The target, a DNA-binding transcriptional regulator of the Lrp family, had this sequence: MKPIFVQLQCEPGKTYDVADAIYKTELVSELYSTSGEYDLLLKVYLPQEEDIGKFINQNIVNIPGIVRSLTTLTFTAF

The starting binder, an antibody Fv, had these heavy and light chains: VH: QITLKESGPTLVKPTQTLTLTCTVSGFSLAIHNIHWIRQPPGKALEWLGVIDLEGDKYYNAAFMSRLTITKDNSKNQVVLTMNNMDPVDTATYYCARERVPFHPIAYWGQGTLVTVSS VL: DIQMTQSPSSLSASVGDRVTITCKASQDISDKLAWYQQKPGKAPKLLIYDASTRYTGVPDRFSGSGYGTDFTFTISSLQPEDIATYFCQQYYSLPITFGQGTKLEIK

Folding the sequences together gives this model.
Amino acid sequence: MKPIFVQLQCEPGKTYDVADAIYKTELVSELYSTSGEYDLLLKVYLPQEEDIGKFINQNIVNIPGIVRSLTTLTFTAF
Amino acid sequence: QITLKESGPTLVKPTQTLTLTCTVSGFSLAIHNIHWIRQPPGKALEWLGVIDLEGDKYYNAAFMSRLTITKDNSKNQVVLTMNNMDPVDTATYYCARERVPFHPIAYWGQGTLVTVSS
Amino acid sequence: DIQMTQSPSSLSASVGDRVTITCKASQDISDKLAWYQQKPGKAPKLLIYDASTRYTGVPDRFSGSGYGTDFTFTISSLQPEDIATYFCQQYYSLPITFGQGTKLEIK
Repeated sequence: MKPIFVQLQCEPGKTYDVADAIYKTELVSELYSTSGEYDLLLKVYLPQEEDIGKFINQNIVNIPGIVRSLTTLTFTAF
Repeated sequence: QITLKESGPTLVKPTQTLTLTCTVSGFSLAIHNIHWIRQPPGKALEWLGVIDLEGDKYYNAAFMSRLTITKDNSKNQVVLTMNNMDPVDTATYYCARERVPFHPIAYWGQGTLVTVSS
Repeated sequence: DIQMTQSPSSLSASVGDRVTITCKASQDISDKLAWYQQKPGKAPKLLIYDASTRYTGVPDRFSGSGYGTDFTFTISSLQPEDIATYFCQQYYSLPITFGQGTKLEIK
């Protein structure tokens, strides 16, 4: 089973509030703070037939304090 | 509100097949893994197996020859079938959900005591 | 299979005492260890995961530490409602396995 990865850019001073809200959804397997253009990295497991865009919009991107997101699909695990 | 509830017979005779149904509520079986775990009276918990969100099954080798786990996402049901029951299989049987996939179990059913005796 | 050896098997302490329970894995499990509380006739409740992270709603008096093979669970100030059996569990690899439990009683 292959995960997807989601990077989030948060409003200044909102990163920990956003991280706490994501943690409480219990839909995200791993959550890290990061440096650079993005503030958070999420690892999410979804079934192959799930509408990824809909899932992310409904459960993640609607959290207050998120500026933008980048979803990376995975295909082959080495 | 996340709930899991085990249902099925509480008394089984040796050699008979046990079938337990786990009915879930408050979450989708399509995006969560469900475990079956048992606890013999006064003893440690024993992991039986898991059915993952894709429907793939992984069983404890000690039980693999007589154990089947299936699910129906539309019915919110996960079913445990265990053949050739023996008095040593007397235990409380739980279905359980991980907090998130591949994390520790956070939600447990109330459990159902299954007694195997003549 | 990874065996989890828990000690002590039973423990009696007074309200307000600091209580320590240990769990040893038969091989390196990184931080993939959880602690559960189980009261008689009830399902276990998750207290600690990833060796040291407190689960939502768990009181601050419960804590965990360790990495690799040696893990410790601590109740900083024992309360009357903490009478229970406590289990460790590894989730580093399948099959997931549990410690034998520590029965905690109040003097």

Residues are numbered sequentially along each chain, not by an antibody scheme. All structures here were computed rather than measured, so read every effect on binding as a prediction.

The site consisted mostly of target loops and fell into two patches. In one, target Met1, Tyr45, Leu46 and Pro47 offered a largely nonpolar surface to CDR-H2 and heavy Phe102. The other ran from target Tyr23, on a helix, through Glu26, Leu27 and Val28 to Ser29, on a strand, and was covered mainly by CDR-H3. There, target Glu26 formed a salt bridge with heavy Arg97 and a hydrogen bond with heavy Tyr107. Each design was built on the current lead, initially the starting Fv, and compared with it.

When heavy p.Glu54Asp, p.Val100Ala and p.Pro104Lys were made together, predicted binding went down sharply. Heavy Glu54 had rested against target Met1 and Pro47 and hydrogen-bonded to the Gln48 backbone. Heavy Val100 had lain along target Glu26 through Ser29, while heavy Pro104 had no consistent contact. The variant could not be placed reliably on the target, and this design alone could not show which mutation was responsible.

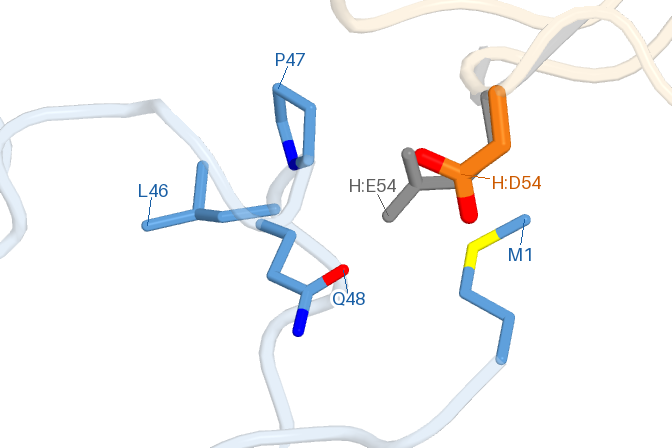
Heavy p.Glu54Asp is overlaid on the earlier design's pose near target Met1, Leu46, Pro47 and Gln48, with the old side chain gray, the new one orange and target residues blue. In every panel, a dashed line is a polar contact in that particular model; the description keeps to bonds found in a majority of the models.

The predicted outcome for heavy p.Val100Leu was a large loss. Valine had fitted against target Glu26, Leu27, Val28 and Ser29, whereas leucine left the binding orientation uncertain. Both are hydrophobic, but leucine reaches farther, so there was probably too little room for it.

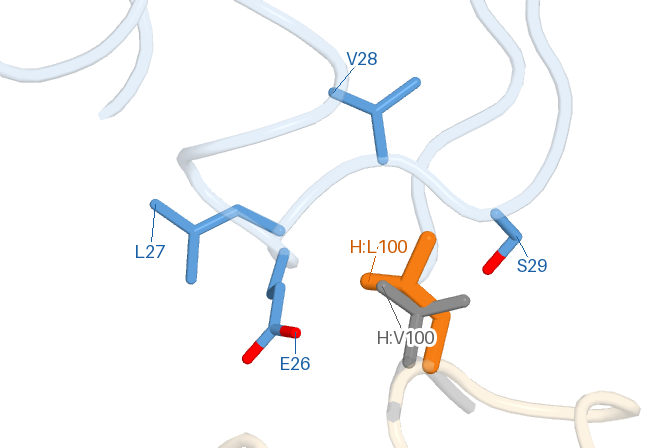
Heavy p.Val100Leu is overlaid on the earlier pose beside target Glu26, Leu27, Val28 and Ser29.

Against the current lead, heavy p.Ala30Trp roughly tied on predicted affinity. This CDR-H1 alanine had only grazed target Pro47, and tryptophan leaned on target Glu49 instead. An aromatic ring against a charged residue presumably offered little net benefit, and alanine was retained.

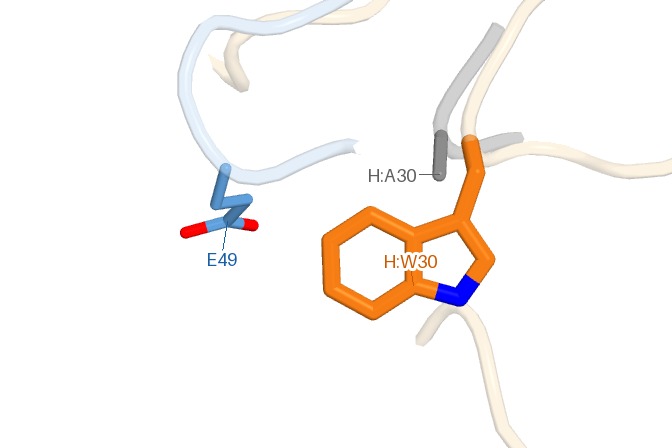
Heavy p.Ala30Trp is shown with target Glu49.

Introducing heavy p.Leu53Lys greatly lowered modelled affinity. The CDR-H2 leucine had nestled among target Met1, Tyr45, Leu46 and Pro47, and no dependable complex emerged with lysine. Burying a charge without a partner means paying to strip away its water, a likely problem on this nonpolar patch.

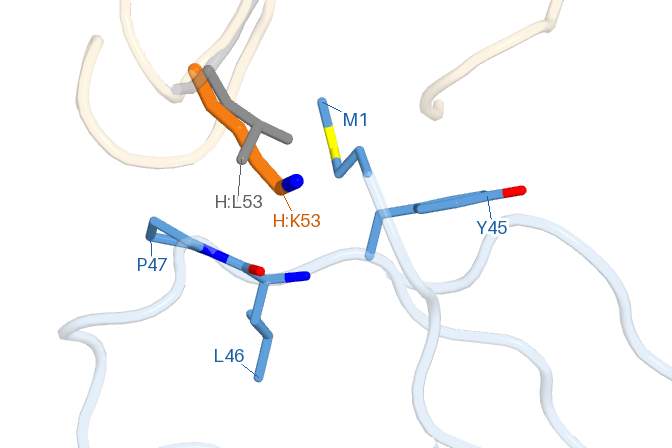
Heavy p.Leu53Lys is overlaid on the earlier pose among target Met1, Tyr45, Leu46 and Pro47.

With heavy p.His32Asp, heavy p.Arg99Gly and light p.Tyr49Phe combined, computed binding fell steeply. Heavy His32 had brushed target Glu26 and Leu27, heavy Arg99 had pressed against target Tyr23 and Glu26, and light Tyr49, a framework residue, had hydrogen-bonded to target Tyr23. The variant's placement was too uncertain to assign contacts. Aspartate may have repelled target Glu26, glycine removed a long side chain and may have loosened CDR-H3, and phenylalanine lacked the bonding hydroxyl. These effects could not be separated.

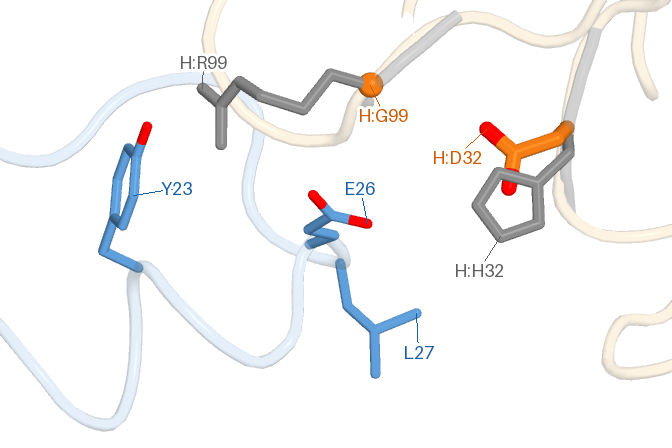
Heavy p.Arg99Gly and p.His32Asp are overlaid on the earlier pose near target Tyr23, Glu26 and Leu27.

For heavy p.Phe102Trp, the modelled binding outcome was a loss. Phenylalanine had sat against target Met1 and Tyr45, and the tryptophan variant had no well-defined binding mode. Aromatic character was preserved, which suggested that the size or shape of the ring mattered.

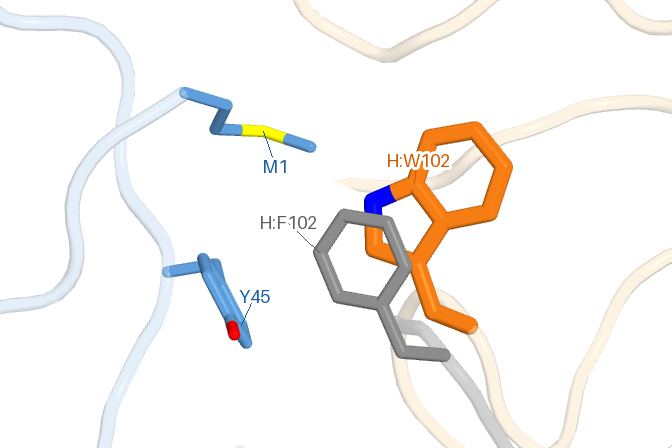
Heavy p.Phe102Trp is shown with target Met1 and Tyr45.

Compared with the current lead, still the starting Fv, heavy p.Val100Ala alone won on predicted affinity. Where valine had spanned target Glu26 through Ser29, alanine touched only Glu26, but neighboring heavy Arg99 gained a hydrogen bond to the backbone of target Tyr23. A smaller side chain may have let the loop settle more comfortably, consistent with the order of alanine, then valine, then leucine. Touching more of the target was no guarantee of a better fit. This design became the current lead.

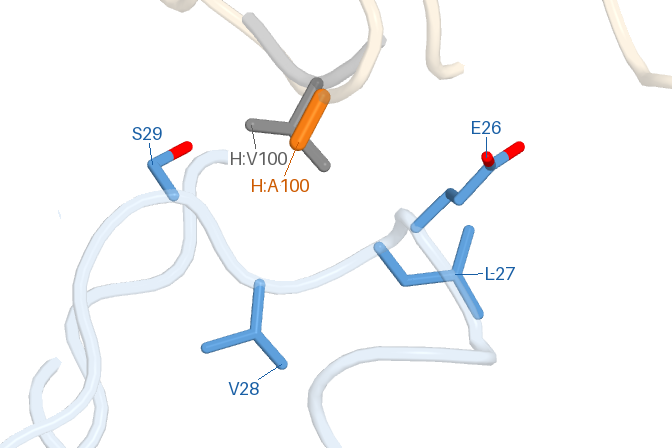
Heavy p.Val100Ala is shown with target Glu26, Leu27, Val28 and Ser29.

Introducing light p.Thr56Phe kept expected affinity about the same. In the current lead, this CDR-L2 threonine hydrogen-bonded to target Tyr23. Phenylalanine gave up that bond and lay against target Lys24, while light Tyr55 gained a hydrogen bond to target Glu26. The changes seemed to offset one another, and threonine stayed.

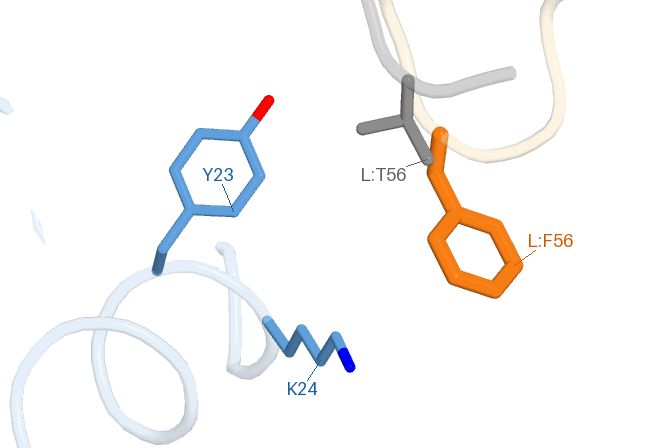
Light p.Thr56Phe is shown with target Tyr23 and Lys24.

When heavy p.Glu54Asp was made by itself, predicted binding stayed about level. The shorter acid preserved the contacts with target Met1 and Pro47 and made a hydrogen bond to the Gln48 backbone, which glutamate lacked in the current lead. That bond brought no evident advantage, and the lead was unchanged. Since heavy Asp54 and Ala100 were tolerated together here, heavy p.Pro104Lys became the likely cause of the first design's loss, perhaps through an altered CDR-H3 shape.

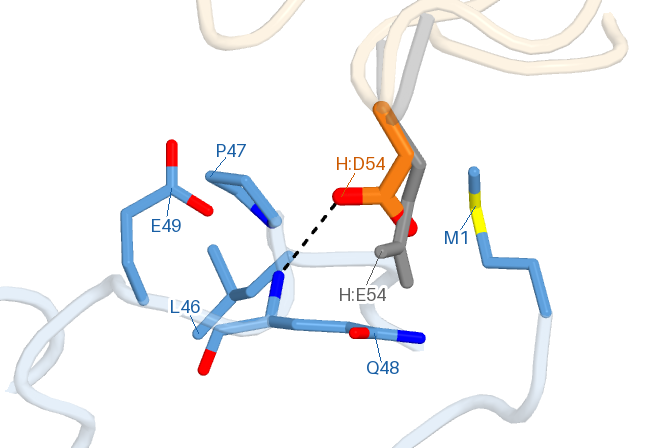
Heavy p.Glu54Asp is shown with target Met1, Leu46, Pro47, Gln48 and Glu49.

The computed binding outcome for heavy p.Ile31Tyr was a large gain. Isoleucine in CDR-H1 had reached only target Leu27. Tyrosine kept that contact, extended to target Leu46, Pro47, Glu50 and the helical Phe55, and hydrogen-bonded to Glu50. It thus bridged the two patches, with a ring that probably suited the nonpolar residues and a hydroxyl that suited the acid. This design, carrying heavy Tyr31 and Ala100, became the current lead.

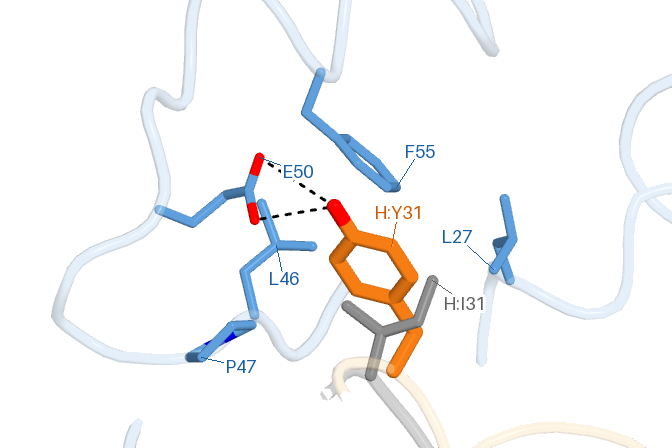
Heavy p.Ile31Tyr is shown with target Leu27, Leu46, Pro47, Glu50 and Phe55.

Against that lead, the combination of heavy p.Asp52Tyr, heavy p.Glu54Asp and light p.Ile96Trp won on modelled affinity. Heavy residue 52 touched target Met1 both before and after. Heavy Glu54 had contacted target Met1, Pro47 and Gln48, with a hydrogen bond to the Gln48 backbone, but aspartate retained only Met1. Light residue 96, in CDR-L3, made no lasting target contact in either form, and heavy Pro101 lost its contact with target Tyr45.

These contacts did not explain the gain. Tyrosine may have been a better neighbor for methionine than aspartate was, or tryptophan may have supported the binding loops from behind, but neither was tested alone. All three mutations passed into the current lead.

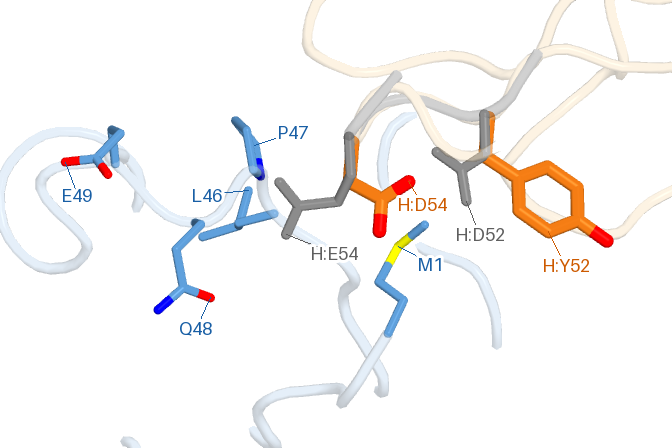
Heavy p.Glu54Asp and p.Asp52Tyr are shown with target Met1, Leu46, Pro47, Gln48 and Glu49.

Introducing light p.Tyr55Met left predicted affinity essentially unchanged. Tyrosine had only skimmed target Tyr23 and Glu26, and methionine made no persistent contact. There was apparently little to lose at this edge of the interface, and the mutation was not kept.

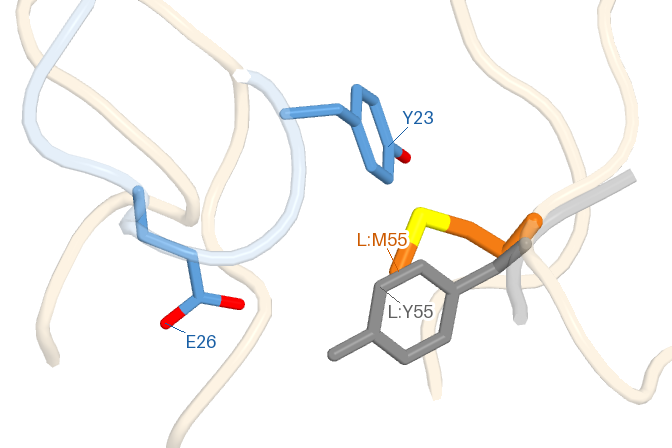
Light p.Tyr55Met is shown with target Tyr23 and Glu26.

With light p.Tyr55Trp instead, computed binding held about steady. The larger ring made the same glancing contact with target Tyr23 and Glu26 as tyrosine, reinforcing the inference that this position contributed little. Tyrosine remained.

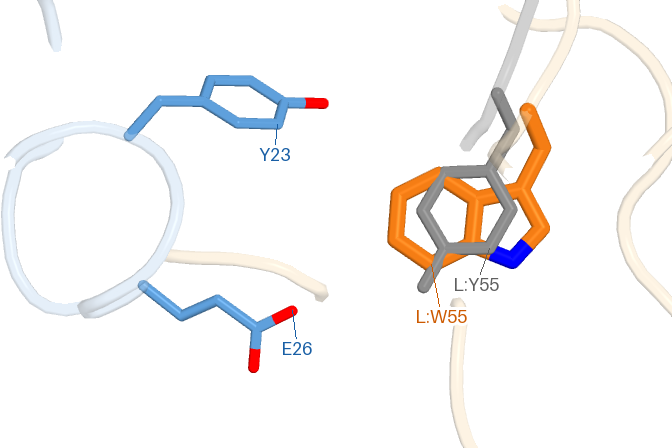
Light p.Tyr55Trp is shown with target Tyr23 and Glu26.

The predicted outcome for heavy p.Pro101Ser was a wash. The hydrogen bond to target Ser29 came from this residue's backbone and survived the substitution. Serine picked up contact with target Tyr45, while heavy Ala100 lost contact with target Glu26, plausibly an even exchange. Proline was retained.

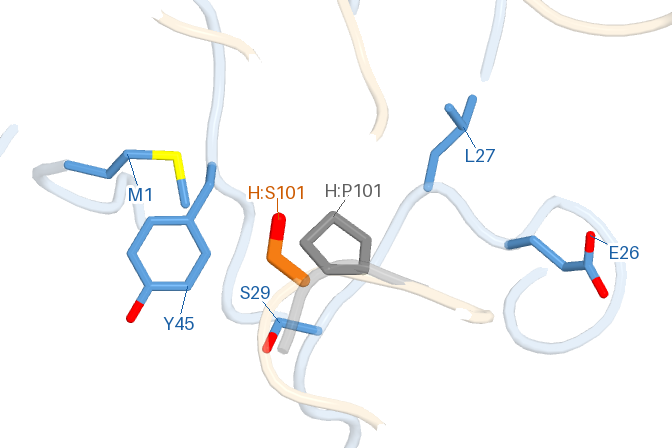
Heavy p.Pro101Ser is shown with target Met1, Glu26, Leu27, Ser29 and Tyr45.

Against the current lead, heavy p.His103Arg roughly tied on expected affinity. Histidine had rested on target Ser29 and hydrogen-bonded to its backbone, and arginine kept the contact without the bond. Heavy Pro101 regained target Tyr45, but heavy Arg99 lost contact with target Glu26, and light Tyr49 lost its hydrogen bond to target Tyr23. The tie suggested that these interactions were modest or compensated, and histidine stayed.

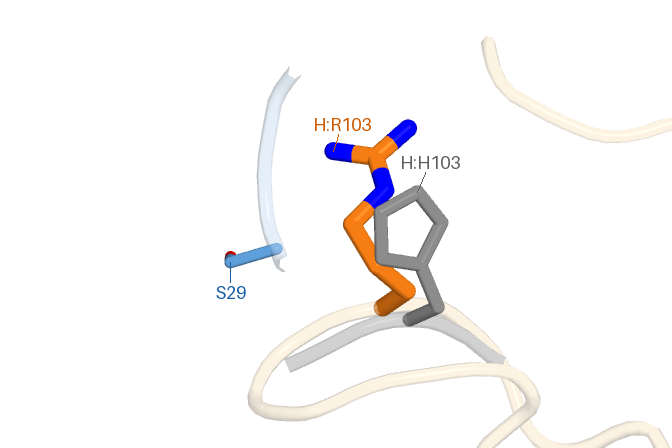
Heavy p.His103Arg is shown with target Ser29.

The best design overall carried heavy p.Ile31Tyr, p.Asp52Tyr, p.Glu54Asp and p.Val100Ala, together with light p.Ile96Trp. Its interface was modelled with confidence, and it was predicted to bind far better than the start.

Its sequence was: VH: QITLKESGPTLVKPTQTLTLTCTVSGFSLAYHNIHWIRQPPGKALEWLGVIYLDGDKYYNAAFMSRLTITKDNSKNQVVLTMNNMDPVDTATYYCARERAPFHPIAYWGQGTLVTVSS VL: DIQMTQSPSSLSASVGDRVTITCKASQDISDKLAWYQQKPGKAPKLLIYDASTRYTGVPDRFSGSGYGTDFTFTISSLQPEDIATYFCQQYYSLPWTFGQGTKLEIK

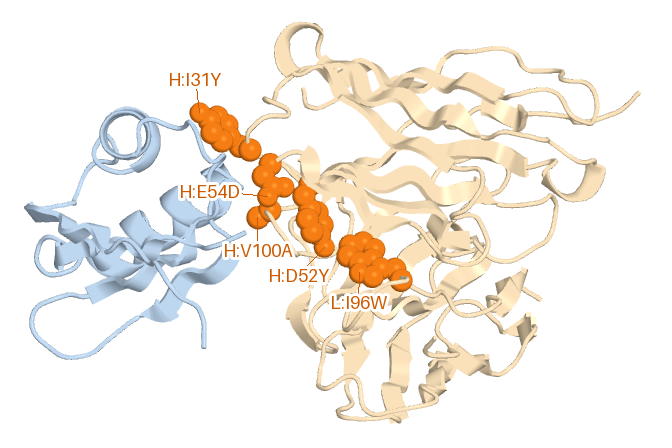
The whole final complex is shown with the target pale blue, the binder pale orange and the side chains that differ from the start as orange spheres.

Taken together, the predictions favored a binder that covered both patches with its heavy chain. The clearest preference was for tyrosine at heavy 31, joining target Leu27 to Leu46, Pro47 and Phe55 while bonding to Glu50. Around target Met1 and Tyr45, they favored nonpolar side chains that fitted, namely leucine at heavy 53 and phenylalanine at heavy 102. Heavy 100 did best when small, as alanine. Heavy Tyr52, heavy Asp54 and light Trp96 were favored as a group.

The best model also retained heavy Arg97 and Tyr107 as polar partners for target Glu26, although neither was varied, and a backbone hydrogen bond from heavy 101 to target Ser29. Heavy 30, 101 and 103 and light 55 and 56 tolerated the substitutions tried without benefiting. The predictions argued against a positive charge at heavy 53, extra bulk at heavy 100 or 102, the joint replacement of heavy His32, heavy Arg99 and light Tyr49, and probably lysine in place of heavy Pro104.